# Fitting a nanobody to an Acinetobacter glycoside hydrolase

The nanobody covers a largely loop-built surface on a glycoside hydrolase family 19 catalytic domain-containing protein from Acinetobacter. Here a patch rich in tryptophan and tyrosine lies beside acidic and polar side chains.

Target sequence: MALSKAGFDHVRDKLFKGKLKQTHVNNINAILLAVNKYKVTDLQQVAYILATAYHETNATMEPVREAYWLSEAWRKKNLRYWPWYGRGHVQLTWQVNYERADQKLRLGGKLIKNPDLAMQSTISAEILVLGSKEGWFTNKKLDDFINLQKTDYEGARRIINGTDKAKLVAGYAAIFEDALEK

Starting nanobody: QVQLVESGGGLVQPGGSLRLSCAASGFTSDNYVVAWFRQAPGKEREGVSWLTISNGDATYVDSVKDRFTISRHNANNTVYLQMNMLKPEDTAIYYCAASDVSTRESLRHPKIYWGQGTQVTVSS

The predicted pose of the binder on its target:
């Protein structure tokens, strides 16, 4: 699975206000590499994964650190789940979710020892892709909403435990679907 | 309508002191942070100090700890950065910054307001 030149042109125009940065391209490709690694072959499931990343990163496609402009001391004092605060394309949060990601990605405890590994584009993309495929976040998974019988982009919002903006993310998914078909 | 105006920059010898001011207006509650960032020539902008307005808690990066103090005057929403024992490596444009911290959305997707910057130069 890869995005063609025409596919990148389509998302540039529809989602990136006519301008693609190298970081947009690098992170879209990191997500698609994870898609291939974990054998997500349904084009509409891939489109939804990309739409989720686009929304959760505020259109940057880069992994996000919760409270990134503030200090670590501030995060420690003010975030009750510290040091397991939101990181990555999917905002992995809470110790139990970091432990599951470590185990499922076979990282040998490295993610627990250094939670900042969730900010690396490769690991962040794998958490997003495999977590969505297997339902790590809410027990809802891609196949529950997007399969041979149906494409429920709005319902798929429940995969990451967000119900707000379901229509907006569904619209992004339609745009990524079109781009993937080019 | 959030507006931040910095002042107090200048030229100072190593070991000297300066006090920067940031006049902040336009926030509708005290659920925000005011911070000082700096950008040295050829380097990326970096955080220096953060003040949580609602409770007065201050944090600092290690390189300025014990030399810099962030504070505010209770009567006028002015945030100060007292810079003591200045070193040539403190030379930079200093920016006041502020953002809402009341919700997780504001922490994930902050709207950060920036002042225009004030030059601090430490040289012999």
């Amino acid at each position: 699975m890869a995005l063609s030149k025409a596919g990148f042109d389509h998302v540039r125009d529809k989602l990136f206000k006519g301008k693609l940065k190298q970081t947009h391209v690098n992170n879209i490709n990191a997500i698609l590499l994870a898609v291939n690694k974990y054998k997500v072959t349904d084009l509409q499931q891939v489109a939804y994964i990309l739409a989720t990343a686009y929304h959760e990163t505020n259109a940057t496609m880069e992994p996000v650190r919760e409270a990134y402009w503030l200090s670590e001391a501030w995060r420690k004092k003010n975030l009750r789940y510290w040091p397991w605060y939101g990181r990555g394309h999917v905002q992995l949060t809470w110790q139990v979710n970091y432990e599951r990601a470590d185990q499922k990605l076979r990282l040998g405890g490295k993610l627990i020892k250094n939670p900042d590994l969730a900010m690396q584009s490769t690991i962040s993309a794998e958490i997003l892709v495999l977590g969505s495929k297997e339902g790590w976040f809410t027990n809802k998974k891609l196949d529950d909403f997007i399969n041979l019988q149906k494409t429920d982009y709005e319902g798929a919002r429940r995969i990451i435990n967000g119900t707000d903006k379901a229509k907006l993310v569904a619209g992004y998914a339609a745009i990524f679907e079109d781009a993937l078909e080019k | 309508q959030v507006q931040l105006v910095e002042s107090g920059g200048g030229l100072v010898q190593p070991g000297g002191s300066l006090r920067l001011s940031c006049a902040a207006s336009g926030f509708t509650s005290d659920n925000y942070v005011v911070a000082w960032f700096r950008q040295a020539p050829g380097k990326e902008r970096e955080g220096v100090s953060w003040l949580t307005i609602s409770n007065g808690d201050a944090t600092y990066v290690d390189s300025v700890k014990d030399r810099f103090t962030i504070s505010r005057h209770n009567a006028n929403n002015t945030v100060y950065l007292q810079m003591n024992m200045l070193k040539p490596e403190d030379t930079a444009i200093y920016y006041c910054a502020a953002s809402d911290v009341s919700t997780r959305e504001s922490l994930r997707h902050p709207k950060i307001y920036w002042g225009q910057g004030t030059q601090v130069t430490v040289s012999s």

All structures and effects on binding described here are computed rather than measured. Residues are numbered sequentially along each chain, not by an antibody scheme. Each variant is built on the best design so far, called the template.

## CDR3 and CDR2 around the aromatic patch

Introduced into the starting design, R104D and I112L produce no net change in predicted binding. In CDR3, R104 forms a salt bridge with target E66 and a hydrogen bond to target T93; aspartate loses both and puts a like charge near E66. L112 rests against target W69, as isoleucine does. The arginine's contacts may be worth less than they look. The template is unchanged.

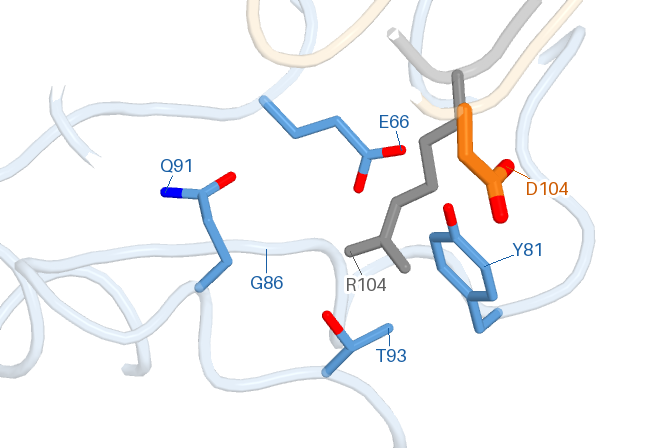
R104D near target E66, Y81 and T93, with the old side chain gray, the new one orange and target residues blue. Here and below, any dashes link polar atoms that lie close in one sampled model; the discussion ignores those that don't recur across predictions.

Adding S99I and P110Y to the binder should make binding far weaker. In the template, both CDR3 residues lie against target W69, and P110 also meets target Y68. The variant cannot be placed reliably on the target. Crowding by larger side chains is plausible, but neither edit can be singled out.

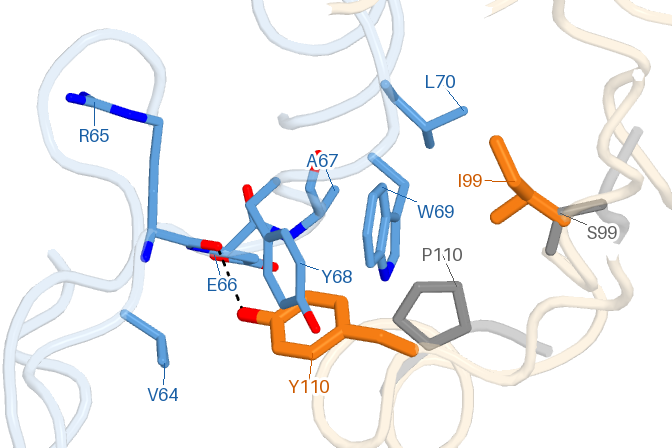
P110Y and S99I beside target Y68, W69 and L70.

The model suggests that T59E with S99D leaves affinity much lower than before. In CDR2, E59 keeps threonine's hydrogen bond to target S71 but loses its contact with target A73. D99 still meets target W69, perhaps at the cost of partly burying a charge. The binder shifts, and its H109 loses a hydrogen bond to the backbone of target E56.

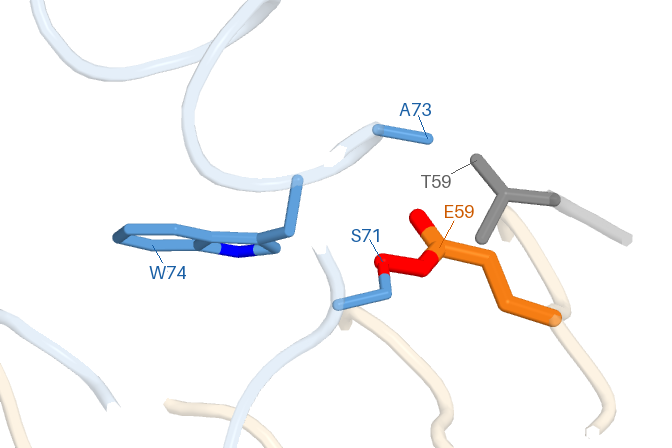
T59E beside target S71, A73 and W74.

Seemingly, the variant with L107F and I112N has far lower predicted affinity than the template. Binder L107 nestles against target A67 and W74, sharing a backbone hydrogen bond with A67. Phenylalanine keeps the packing and reaches target E66, but the bond disappears, while polar N112 scarcely reaches target W69. Binder T59, V101 and H109 also lose contacts, suggesting a widespread disturbance.

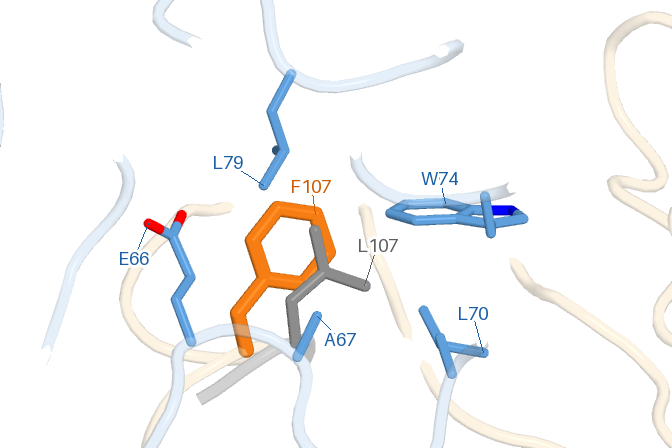
L107F among target E66, A67 and W74.

Introduced into the template, L107P produces a large loss in predicted binding. Proline makes no lasting target contact, so both the packing and the backbone bond to target A67 go, along with polar contacts from binder R104 and H109. Proline restricts the backbone and lacks an amide hydrogen, which probably prevents CDR3 from pairing with the target loop.

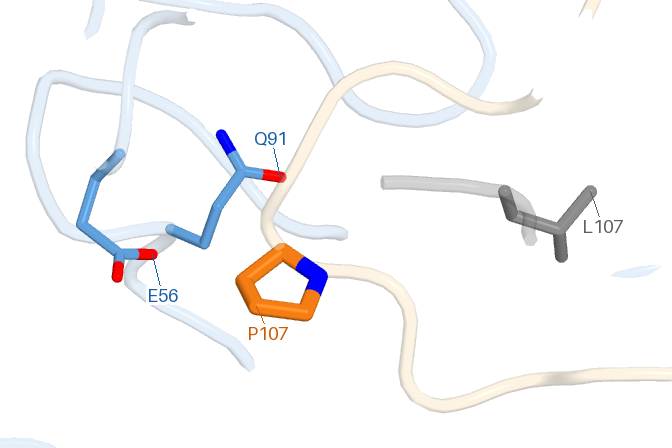
L107P with target E56 and Q91, the old binder laid onto the new pose.

Adding W50T to the binder should make binding weaker. This CDR2 tryptophan hydrogen-bonds to the backbone of target W69 and covers target L70 and S71. Threonine only grazes target L70 and W74, and binder T59 loses its bond to S71. The short side chain seems unable to span the gap that the ring fills. The starting design remains the template.

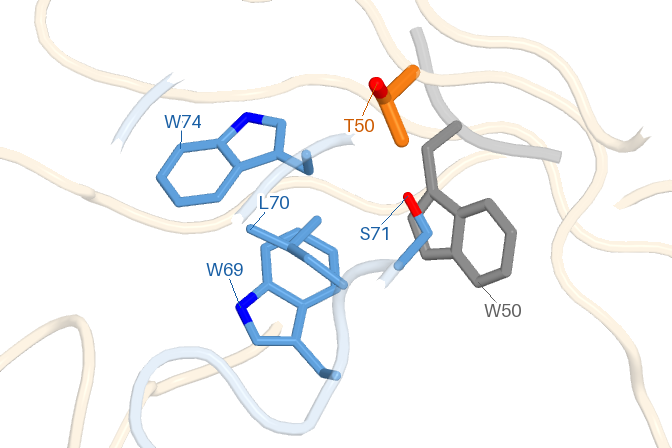
W50T facing target W69, L70, S71 and W74.

The model suggests that I53A with S99G leaves affinity higher than before. Position 53, in CDR2, has no stable target contact in either form. G99 touches target W69 less than serine does, and binder R104 loses its bonds to target E66 and T93. These contacts do not explain the gain; glycine may let CDR3 settle differently, but either edit could be responsible. Both enter the template.

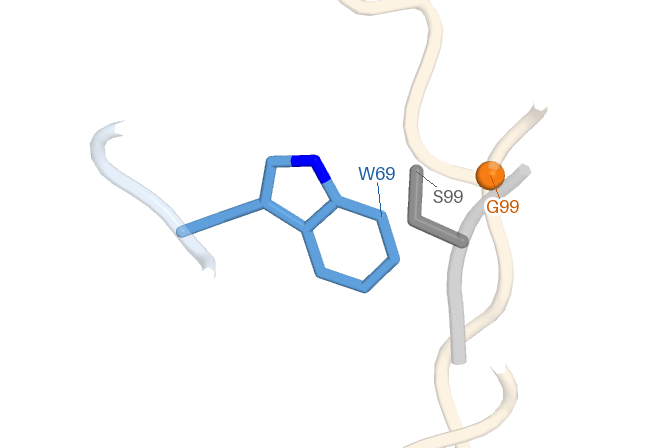
S99G next to target W69.

## The rim near target Y81

The R104V variant's predicted affinity appears higher than the template's. By now R104 only brushes target E66 and Y81, and valine just brushes Y81. The gains lie elsewhere: binder L107 packs against target A67, and the backbone of binder R108 bonds to target N58, although binder E105 approaches the like charge of target D164. Removing a long, underused side chain may help its neighbours settle. R104V is carried forward.

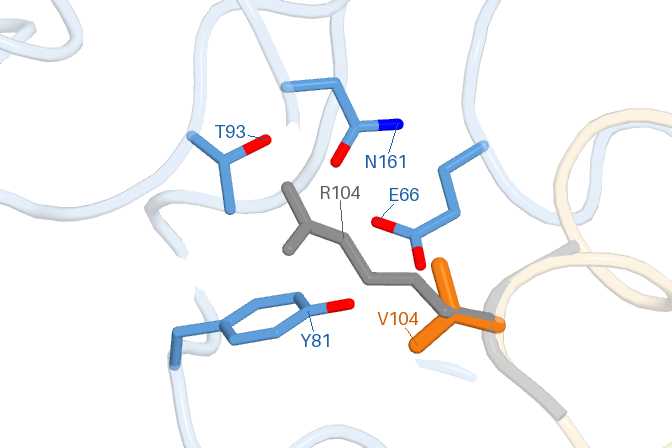
R104V near target E66, Y81 and T93.

## Against target Y68, W69 and W74

Introduced into this template, T52W and P110D produce a large loss in predicted binding. Binder T52 normally hydrogen-bonds to target W74, while P110 sits against target Y68 and W69. No dependable binding geometry emerges for the variant. Either bulk in place of a small hydrogen-bonding residue or charge against aromatic rings could be the cause.

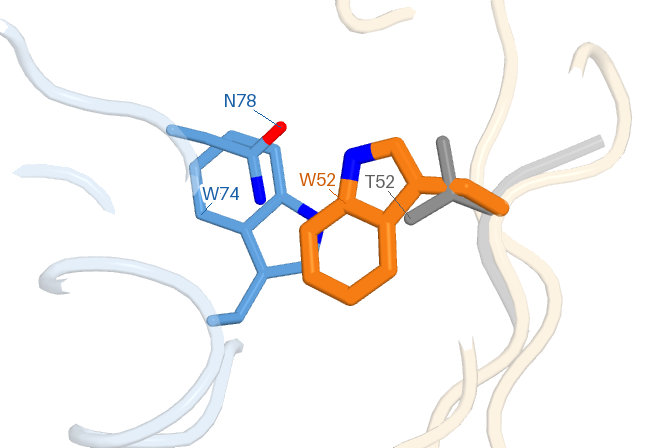
T52W near target W74 and N78, the variant laid onto the earlier design's pose.

Adding P110E alone should make binding much weaker. Glutamate keeps contact with target W69 but loses target Y68, and a new contact between binder A35 and W69 does not compensate. Proline's compact ring probably both suits the aromatic surface and holds CDR3 in shape, jobs that a flexible, charged residue does poorly.

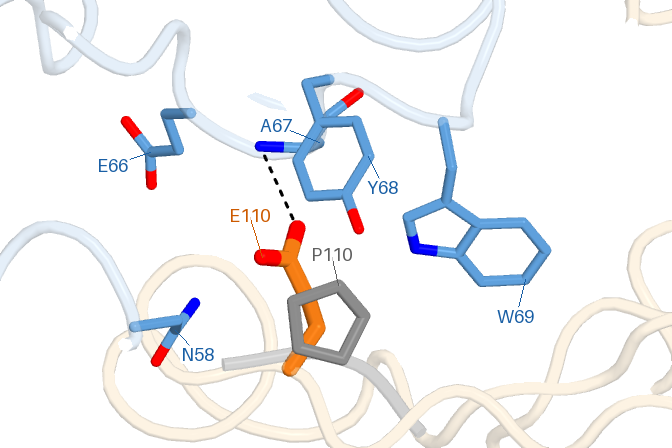
P110E beside target Y68 and W69.

The model suggests that V101T with I112F leaves affinity far lower than before. Like valine, T101 in CDR3 contacts target W74, and F112 adds target Y68 to the existing W69 contact. The contacts alone do not account for the loss. A hydroxyl in a nonpolar spot or an oversized ring might, since touching more of the target need not mean fitting it better.

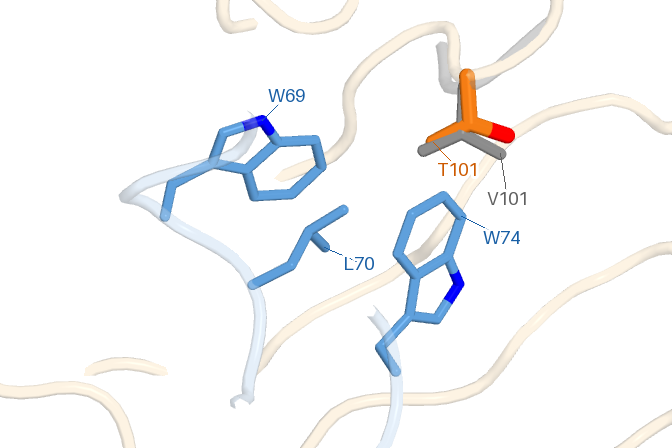
V101T near target W69, L70 and W74.

## CDR3 from the aromatic patch to the acidic surface

Seemingly, the variant with L107P and H109F has much lower predicted affinity than the template. P107 again loses leucine's contacts. Binder H109 lies against target H55, E56 and N58, hydrogen-bonding to N58; phenylalanine packs in the same area but cannot make that bond. The binder shifts, gaining a salt bridge from R108 to target E56, while its V33 and T52 let go of target W74. Because L107P is damaging alone, the share due to H109F is unclear.

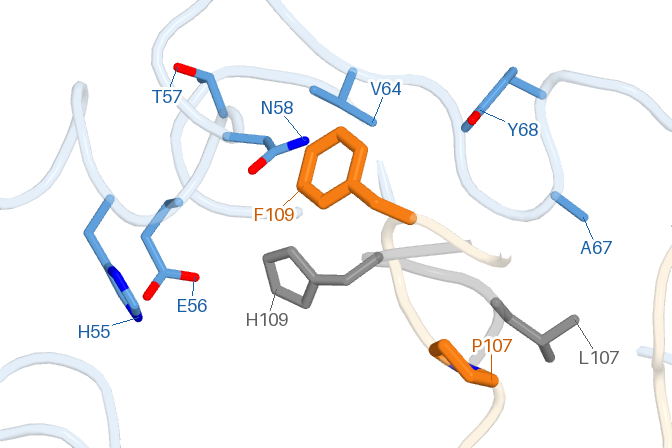
H109F and L107P with target H55, E56, N58 and A67.

Introduced into the template, E105G and L107P produce a steep drop in predicted binding. Glycine removes the like charge near target D164, but proline once more gives up target A67 and W74. The binder moves, and its R108 trades a backbone bond to target N58 for a salt bridge with target E56. Any relief from repulsion is apparently outweighed.

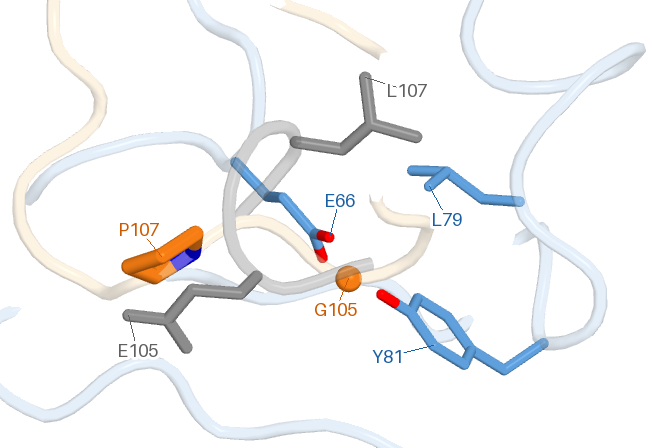
L107P and E105G near target E66, L79 and Y81, the old binder laid onto the new pose.

Adding G99S and V101G to the binder should make binding far weaker. Serine restores packing against target W69, but G101 loses valine's hold on target W74. Binder L107 no longer packs against target A67, and binder R108 loses its bonds to target N58 and E66. Valine may brace the loop, though the reversion at 99 could also contribute.

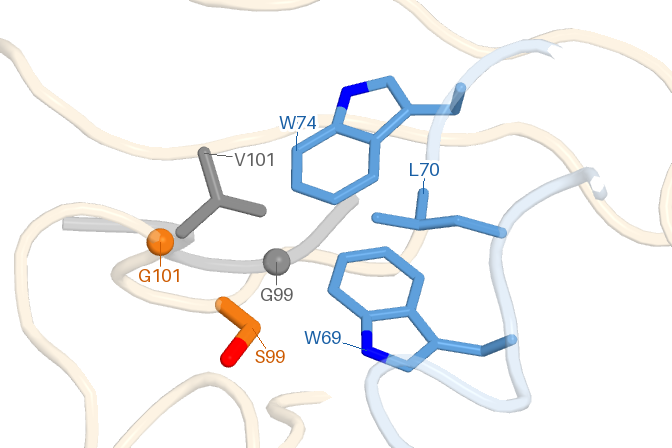
V101G and G99S beside target W69, L70 and W74.

The model suggests that R108E leaves affinity much lower than before. Binder R108 forms a salt bridge with target E66, lies along target Q91 and hydrogen-bonds to target T93 and N58. Glutamate loses all of these and ends up near the like charge of target D164. The binder shifts, and its T59 parts from target S71 and A73. This acidic surface appears to need a positive partner here.

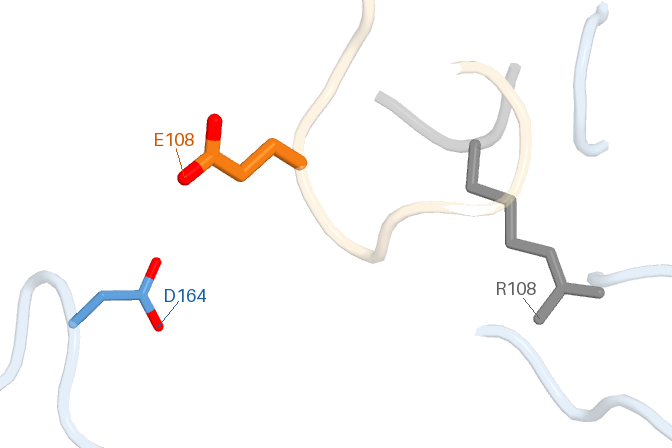
R108E near target D164, the old binder laid onto the new pose.

## The interface as a whole

The best design carries I53A, S99G and R104V. It has a confidently modelled interface and is predicted to bind more tightly than the start.

Final nanobody: QVQLVESGGGLVQPGGSLRLSCAASGFTSDNYVVAWFRQAPGKEREGVSWLTASNGDATYVDSVKDRFTISRHNANNTVYLQMNMLKPEDTAIYYCAAGDVSTVESLRHPKIYWGQGTQVTVSS

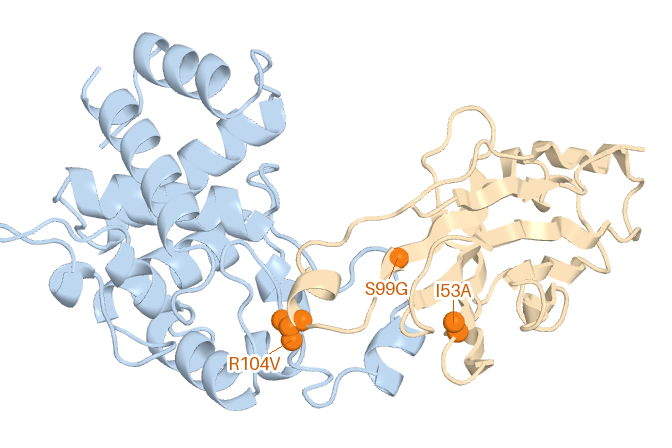
The final complex, with the target pale blue, the binder pale orange and side chains that differ from the start as orange spheres.

The predictions favor a close, mostly nonpolar cover over target Y68, W69, L70 and W74, supplied by binder V33, F37, W50, V101, L107, P110 and I112. Hydrogen bonds from binder W50, T52, T59 and the L107 backbone secure it. On the polar side, the favored design sets a positive R108 against target E66 and a hydrogen-bonding H109 against target N58.

Smaller residues are favored at binder position 104, and at 53 and 99 taken as a pair. The clearest things to avoid are proline at 107, glutamate at 108 or 110, and shrinking W50 to threonine. Less certainly, because those edits come in pairs, the predictions also discourage bulk or charge at 99, replacing V101, and polar or aromatic residues at 112.